A binding site built largely from helical alanine, valine, leucine and threonine offers few charges to pair with, so a binder must fit its small side chains closely while satisfying scattered polar groups. The target here, an N-acetylmuramoyl-L-alanine amidase from Bacillales, posed this problem to a nanobody. All structures and binding outcomes below were predicted, and none was measured.

Target sequence: MNISAGHWHVGTGAVGLIDEVTEARRVVRQVANLLQQQGVNVRVIFDNASKNQRQNLNYLIGAHQKGKGLHISVHFNAVGKATKNALGTEVLYAKPTMQKLAATMSAAISTAGGLRNRGAKRRTDLAFLNTLPNAILMEVCFVNSQEDVACYKRHFEAICVAIATVLSVK

Starting nanobody: QLQLVESGGGLVQAGGSMRLSCAASRNVNFDLVGWHRQAPGKQRELVAKILFELTKYADSVKGRFTISRDNTKNTVYLQMNSLKVEDTAVYYCAAQKVNALPFYWGQGTQVTVSS

Numbering is sequential along each chain, without an antibody scheme. Each mutant was made from, and compared with, the template, meaning the best design so far. Edited residues always belong to the binder.

## Mutant 1

K49->M replaced a CDR2 lysine that hydrogen-bonded to the backbone of target S168 and lay against V169. Predicted affinity fell sharply. No reliable binding mode emerged, plausibly because methionine cannot donate that hydrogen bond.

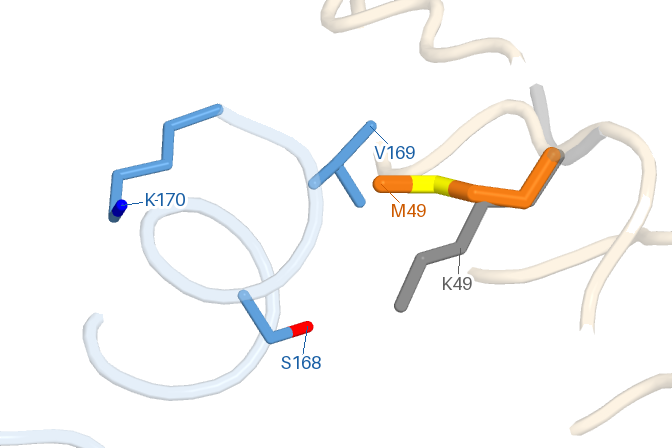
K49->M is overlaid on the template's pose, with the old side chain gray, the new one orange, and target S168, V169 and K170 blue. The close-ups each come from a single predicted structure, whose polar contacts are dashed; the description keeps to bonds found in a majority of the models.

## Mutant 2

V98->R changed a CDR3 valine that sat among target A108, T111, A162 and T165, its backbone hydrogen-bonded to T165. The mutant was expected to be a far weaker binder. It could not be placed with confidence, suggesting that a long, charged side chain did not fit among these small residues.

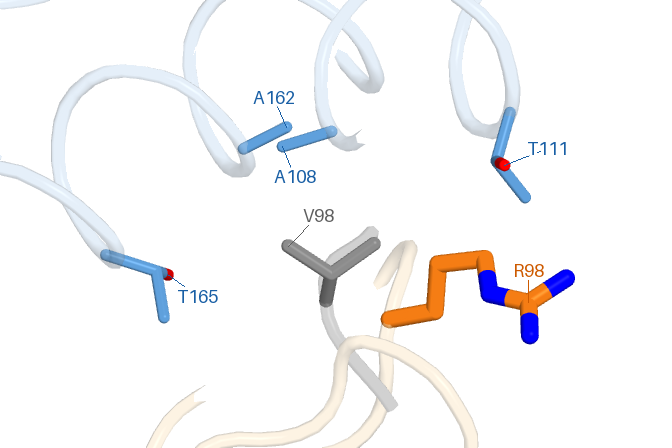
V98->R is shown with target A108, T111, A162 and T165.

## Mutant 3

E53->R reversed the charge of a CDR2 residue that grazed target K100. Predicted affinity was lower. The binding geometry was uncertain, but repulsion from that lysine is a reasonable explanation.

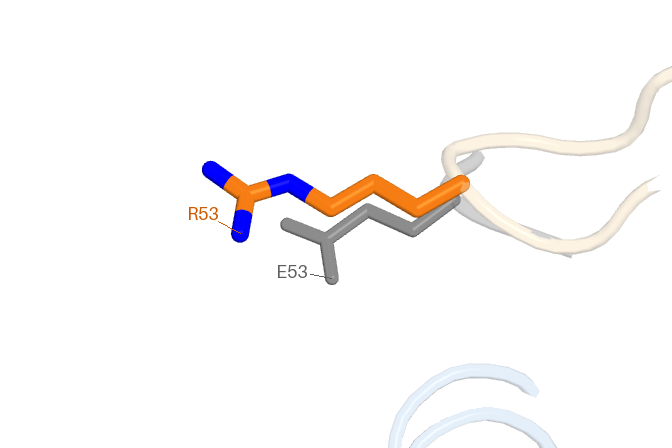
E53->R is shown with no target residue near enough to draw.

## Mutant 4

L51->R altered a CDR2 leucine nestled against target T104, T165, V166 and V169. The edit was predicted to be very harmful. No convincing complex formed, probably because burying a charge in this largely nonpolar patch is costly.

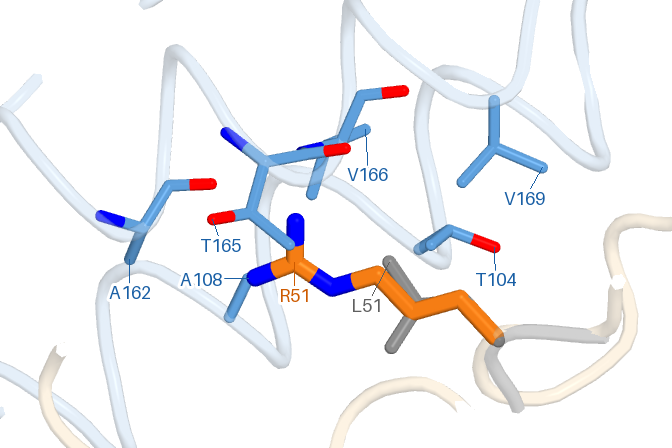
L51->R is overlaid on the template's pose near target T104, T165, V166 and V169.

## Mutant 5

T55->M/K56->Y changed two CDR2 neighbours: T55 skimmed target V169, and K56 rested on it. The mutant was predicted to bind much more weakly. Its placement was unresolved, and the loss could not be assigned to either edit.

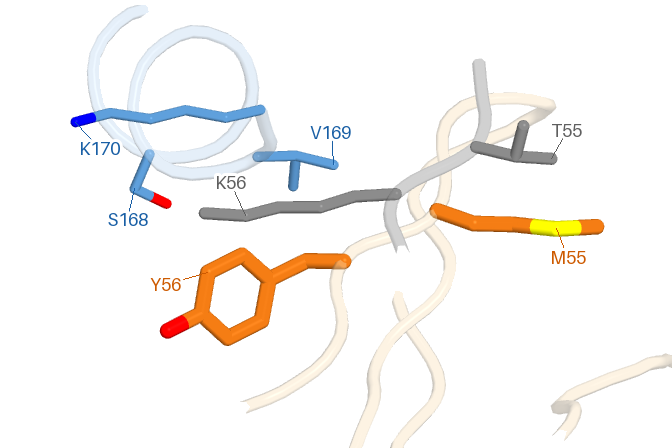
T55->M/K56->Y is shown with target S168, V169 and K170.

## Mutant 6

F52->A removed a CDR2 ring that covered target T104, A107 and A108. Predicted affinity rose, and the mutant became the template. A52 only brushed T104, while binder E53 now leaned on target K100 and binder K49 lost its packing against V169. Removing the ring may have let the loop settle more favorably.

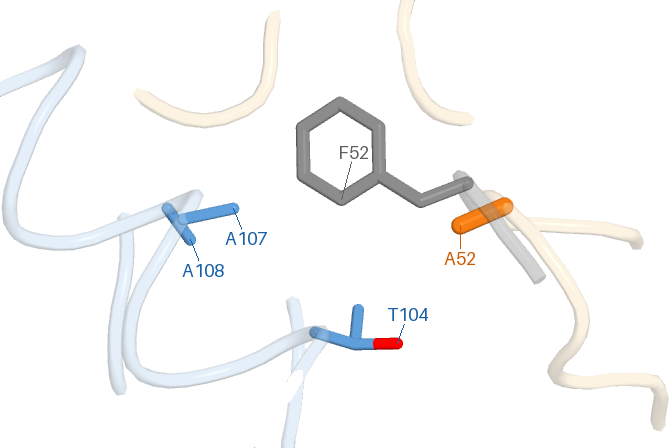
F52->A is shown with target T104, A107 and A108.

## Mutant 7

L51->Q put an amide where leucine met target T104, T165, V166 and V169. Predicted affinity fell steeply. As with arginine, no dependable complex resulted, suggesting that even uncharged polarity suited this patch poorly.

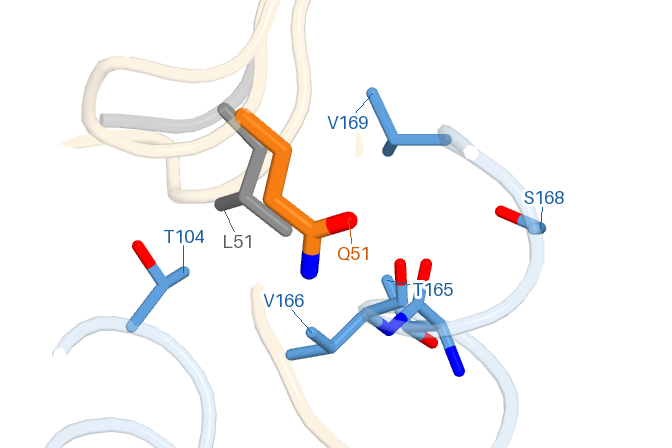
L51->Q is overlaid on the template's pose near target T104, T165, V166 and V169.

## Mutant 8

L51->T set a shorter, branched side chain against the same four target residues. This mutant was expected to be a much weaker binder. Its orientation was uncertain, and the three substitutions together implied a need for leucine's nonpolar bulk.

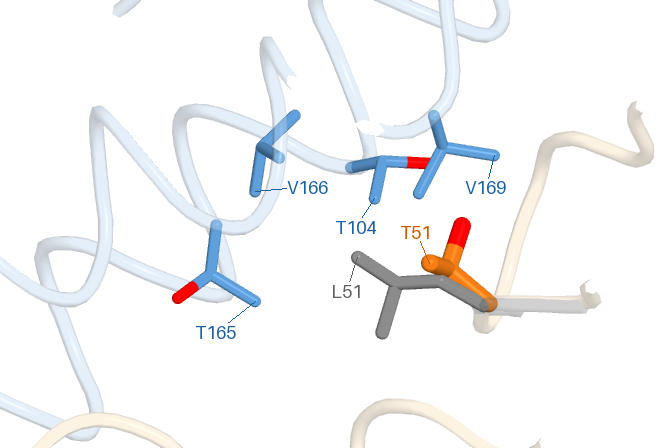
L51->T is overlaid on the template's pose near target T104, T165, V166 and V169.

## Mutant 9

L54->D replaced a CDR2 leucine that contacted target K100, L101, T104 and V169. Predicted affinity was far lower. No trustworthy binding mode remained, and any attraction to K100 presumably failed to repay the lost hydrophobic contact.

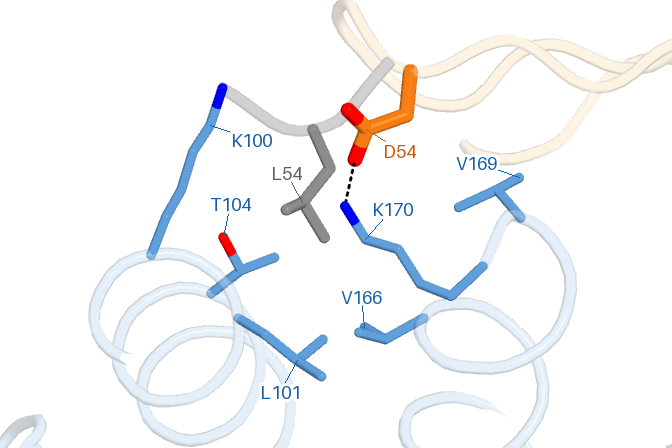
L54->D is shown with target K100, L101, T104 and V169.

## Mutant 10

Q96->K exchanged a CDR3 glutamine that hydrogen-bonded to target T165. The mutant was predicted to bind far more tightly and became the template. K96 kept the hydrogen bond and also lay against T165, although binder V98 lost a backbone hydrogen bond to target A162. Lysine's longer hydrocarbon stem may have helped by combining packing with a polar tip.

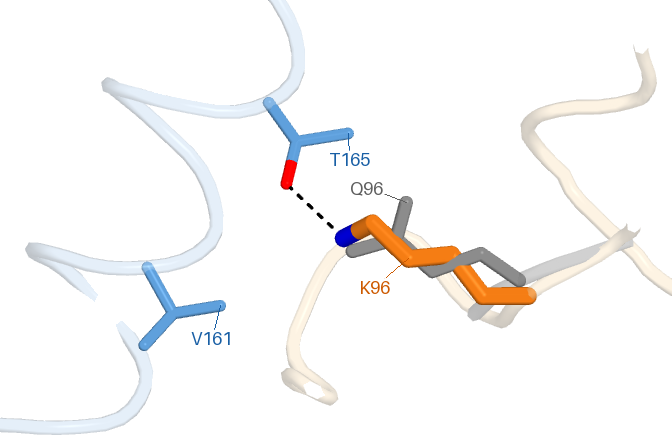
Q96->K is shown with target V161 and T165.

## Mutant 11

A100->V/L101->V changed two CDR3 residues at target V161, which the alanine grazed and the leucine pressed against. Predicted affinity was essentially unchanged, and the template stayed. The valines made the same contacts, suggesting some tolerance for modest aliphatic changes.

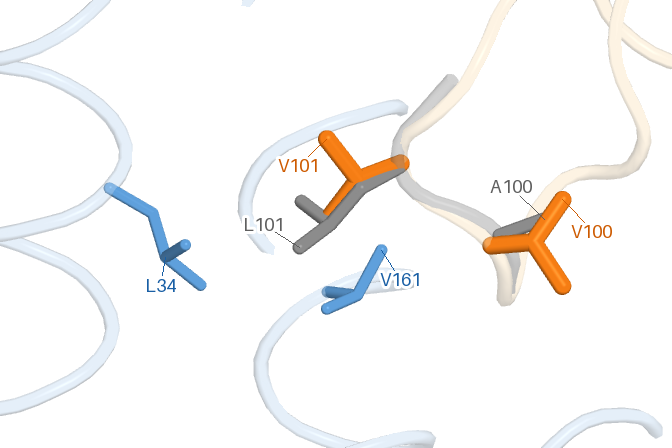
A100->V/L101->V is shown with target L34 and V161.

## Mutant 12

L54->M/V98->W altered the leucine beside target K100, L101, T104 and V169, and the valine against A108, A162 and T165. The pair was predicted to be severely harmful. The complex could not be modelled confidently. Tryptophan may have been too bulky, as arginine seemed to be, but neither edit was tested alone.

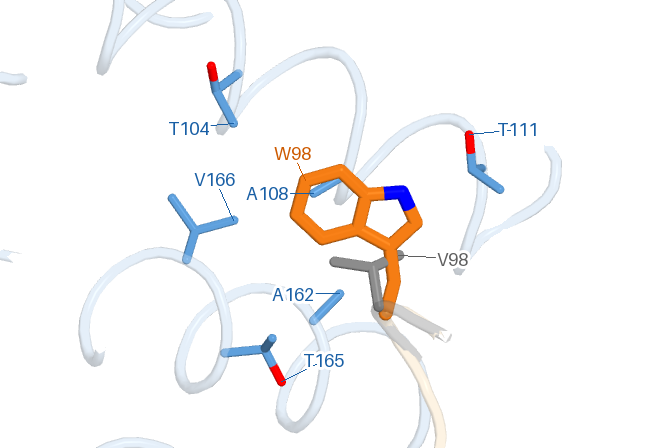
V98->W is shown with target A108, T111, A162 and T165.

## Mutant 13

L54->F/N99->I changed the same leucine and a CDR3 asparagine that touched target A112 and A158. Predicted affinity fell a long way. F54 reached target K170 but left T104, I99 kept only A112, and binder L51 lost target V166. The ring may have disturbed neighbouring packing, although the two edits could not be separated.

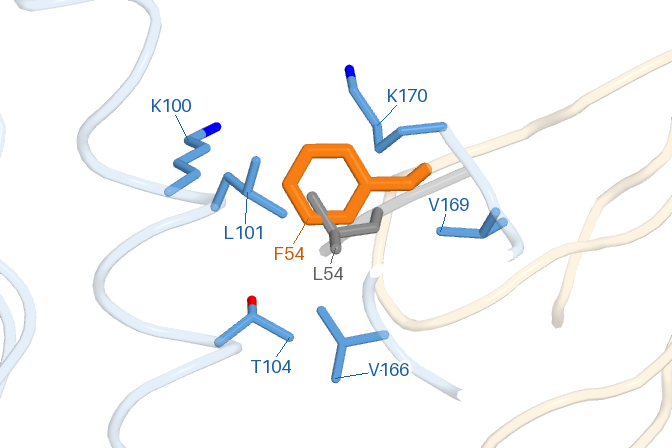
L54->F is shown with target K100, L101, T104, V166, V169 and K170.

## Mutant 14

L101->F enlarged the binder leucine resting on target V161. The mutant was expected to be a weaker binder. F101 retained V161 and additionally reached target L34, so the contacts did not explain the decline.

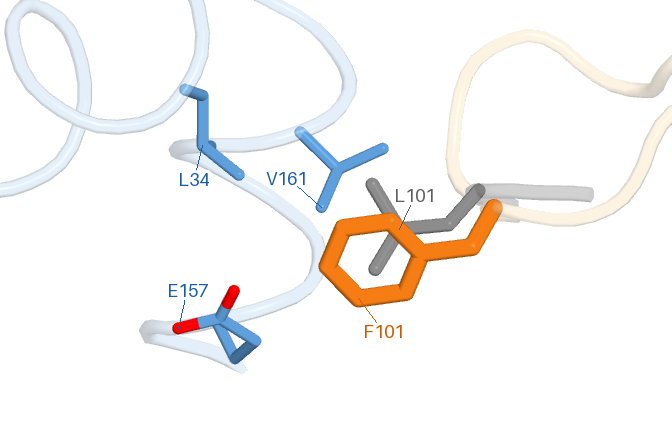
Binder L101->F is shown with target L34, E157 and V161.

## Mutant 15

L101->D made that leucine acidic, next to target V161. Predicted affinity fell. D101 scarcely reached V161, and binder K96 lost its packing against target T165. A short, charged side chain was probably a poor partner for valine.

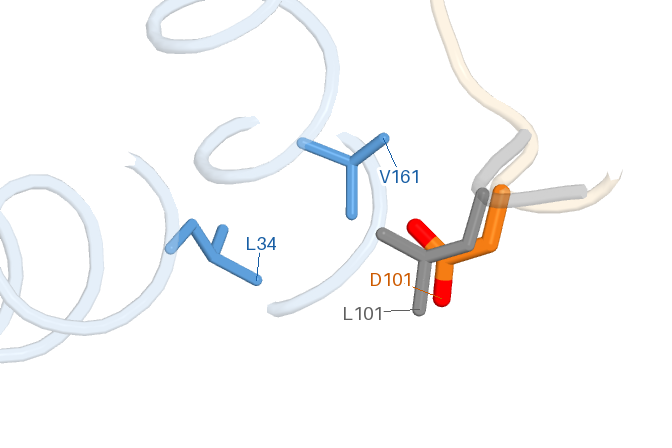
Binder L101->D is shown with target L34 and V161.

## Mutant 16

L54->Q/K56->Y replaced two residues in contact with target V169, the leucine also meeting K100, L101 and T104. The mutant was predicted to bind far more weakly. No credible arrangement emerged. Lost nonpolar contact at position 54 or the ring at 56 could have been responsible.

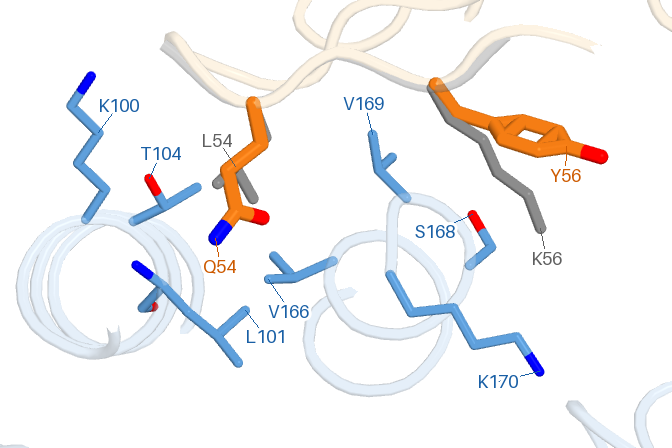
L54->Q/K56->Y is overlaid on the template's pose near target K100, L101, T104 and V169.

## Mutant 17

V33->M/P102->R changed a CDR1 and a CDR3 residue, neither in sustained contact with the target. Predicted affinity was higher, and both edits entered the template. The new residues made no lasting contact either, so any benefit was presumably indirect, perhaps through loop shape, and could not be credited to one edit.

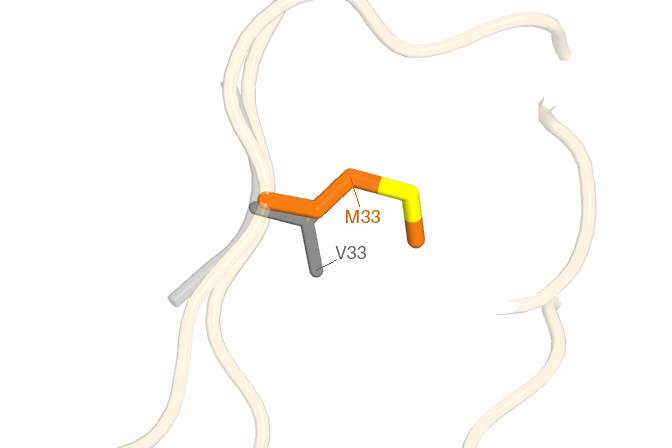
V33->M is shown with no target residue near enough to draw.

## Mutant 18

A100->M lengthened a residue that lightly touched target V161 and T165. The edit was predicted to be harmless but no help, and was not kept. M100 only grazed V161, consistent with a position at the rim of the interface.

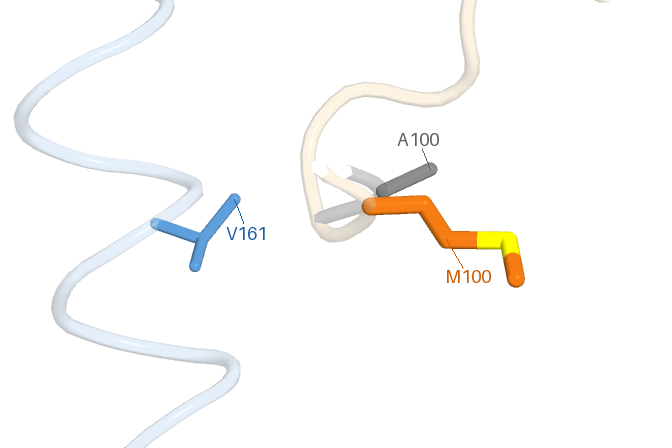
A100->M is shown with target V161.

## Final design and target preferences

The best design was mutant 17, carrying V33->M/F52->A/Q96->K/P102->R. Its predicted affinity was far higher than that of the starting nanobody, and its interface was modelled with confidence.

Final sequence: QLQLVESGGGLVQAGGSMRLSCAASRNVNFDLMGWHRQAPGKQRELVAKILAELTKYADSVKGRFTISRDNTKNTVYLQMNSLKVEDTAVYYCAAKKVNALRFYWGQGTQVTVSS

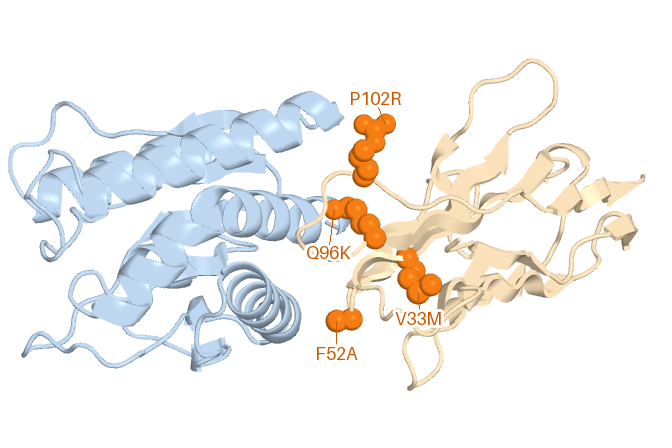
The final complex is shown with the target pale blue, the binder pale orange, and side chains that differ from the start as orange spheres.

The predictions favored a binder that fitted aliphatic side chains around target T104, T165 and V169. Binder L51, L54 and V98 carried this packing, supported by hydrogen bonds from K49 to target S168 and from K96 and the V98 backbone to target T165. Lysine was preferred to methionine at 49 and to glutamine at 96.

Around this core, the predictions favored alanine over phenylalanine at binder position 52, glutamate over arginine at 53, and leucine or possibly valine at 101, while position 100 was permissive. M33 and R102 were favored as a pair. K56 and N99 appeared worth keeping, although they were changed only alongside other edits.

The predictions argued against polar or charged side chains at 51 and 54, arginine and probably other bulky residues at 98, and phenylalanine or aspartate at 101. No mutant that added an aromatic ring improved predicted affinity, suggesting that this surface rewards close fit more than size.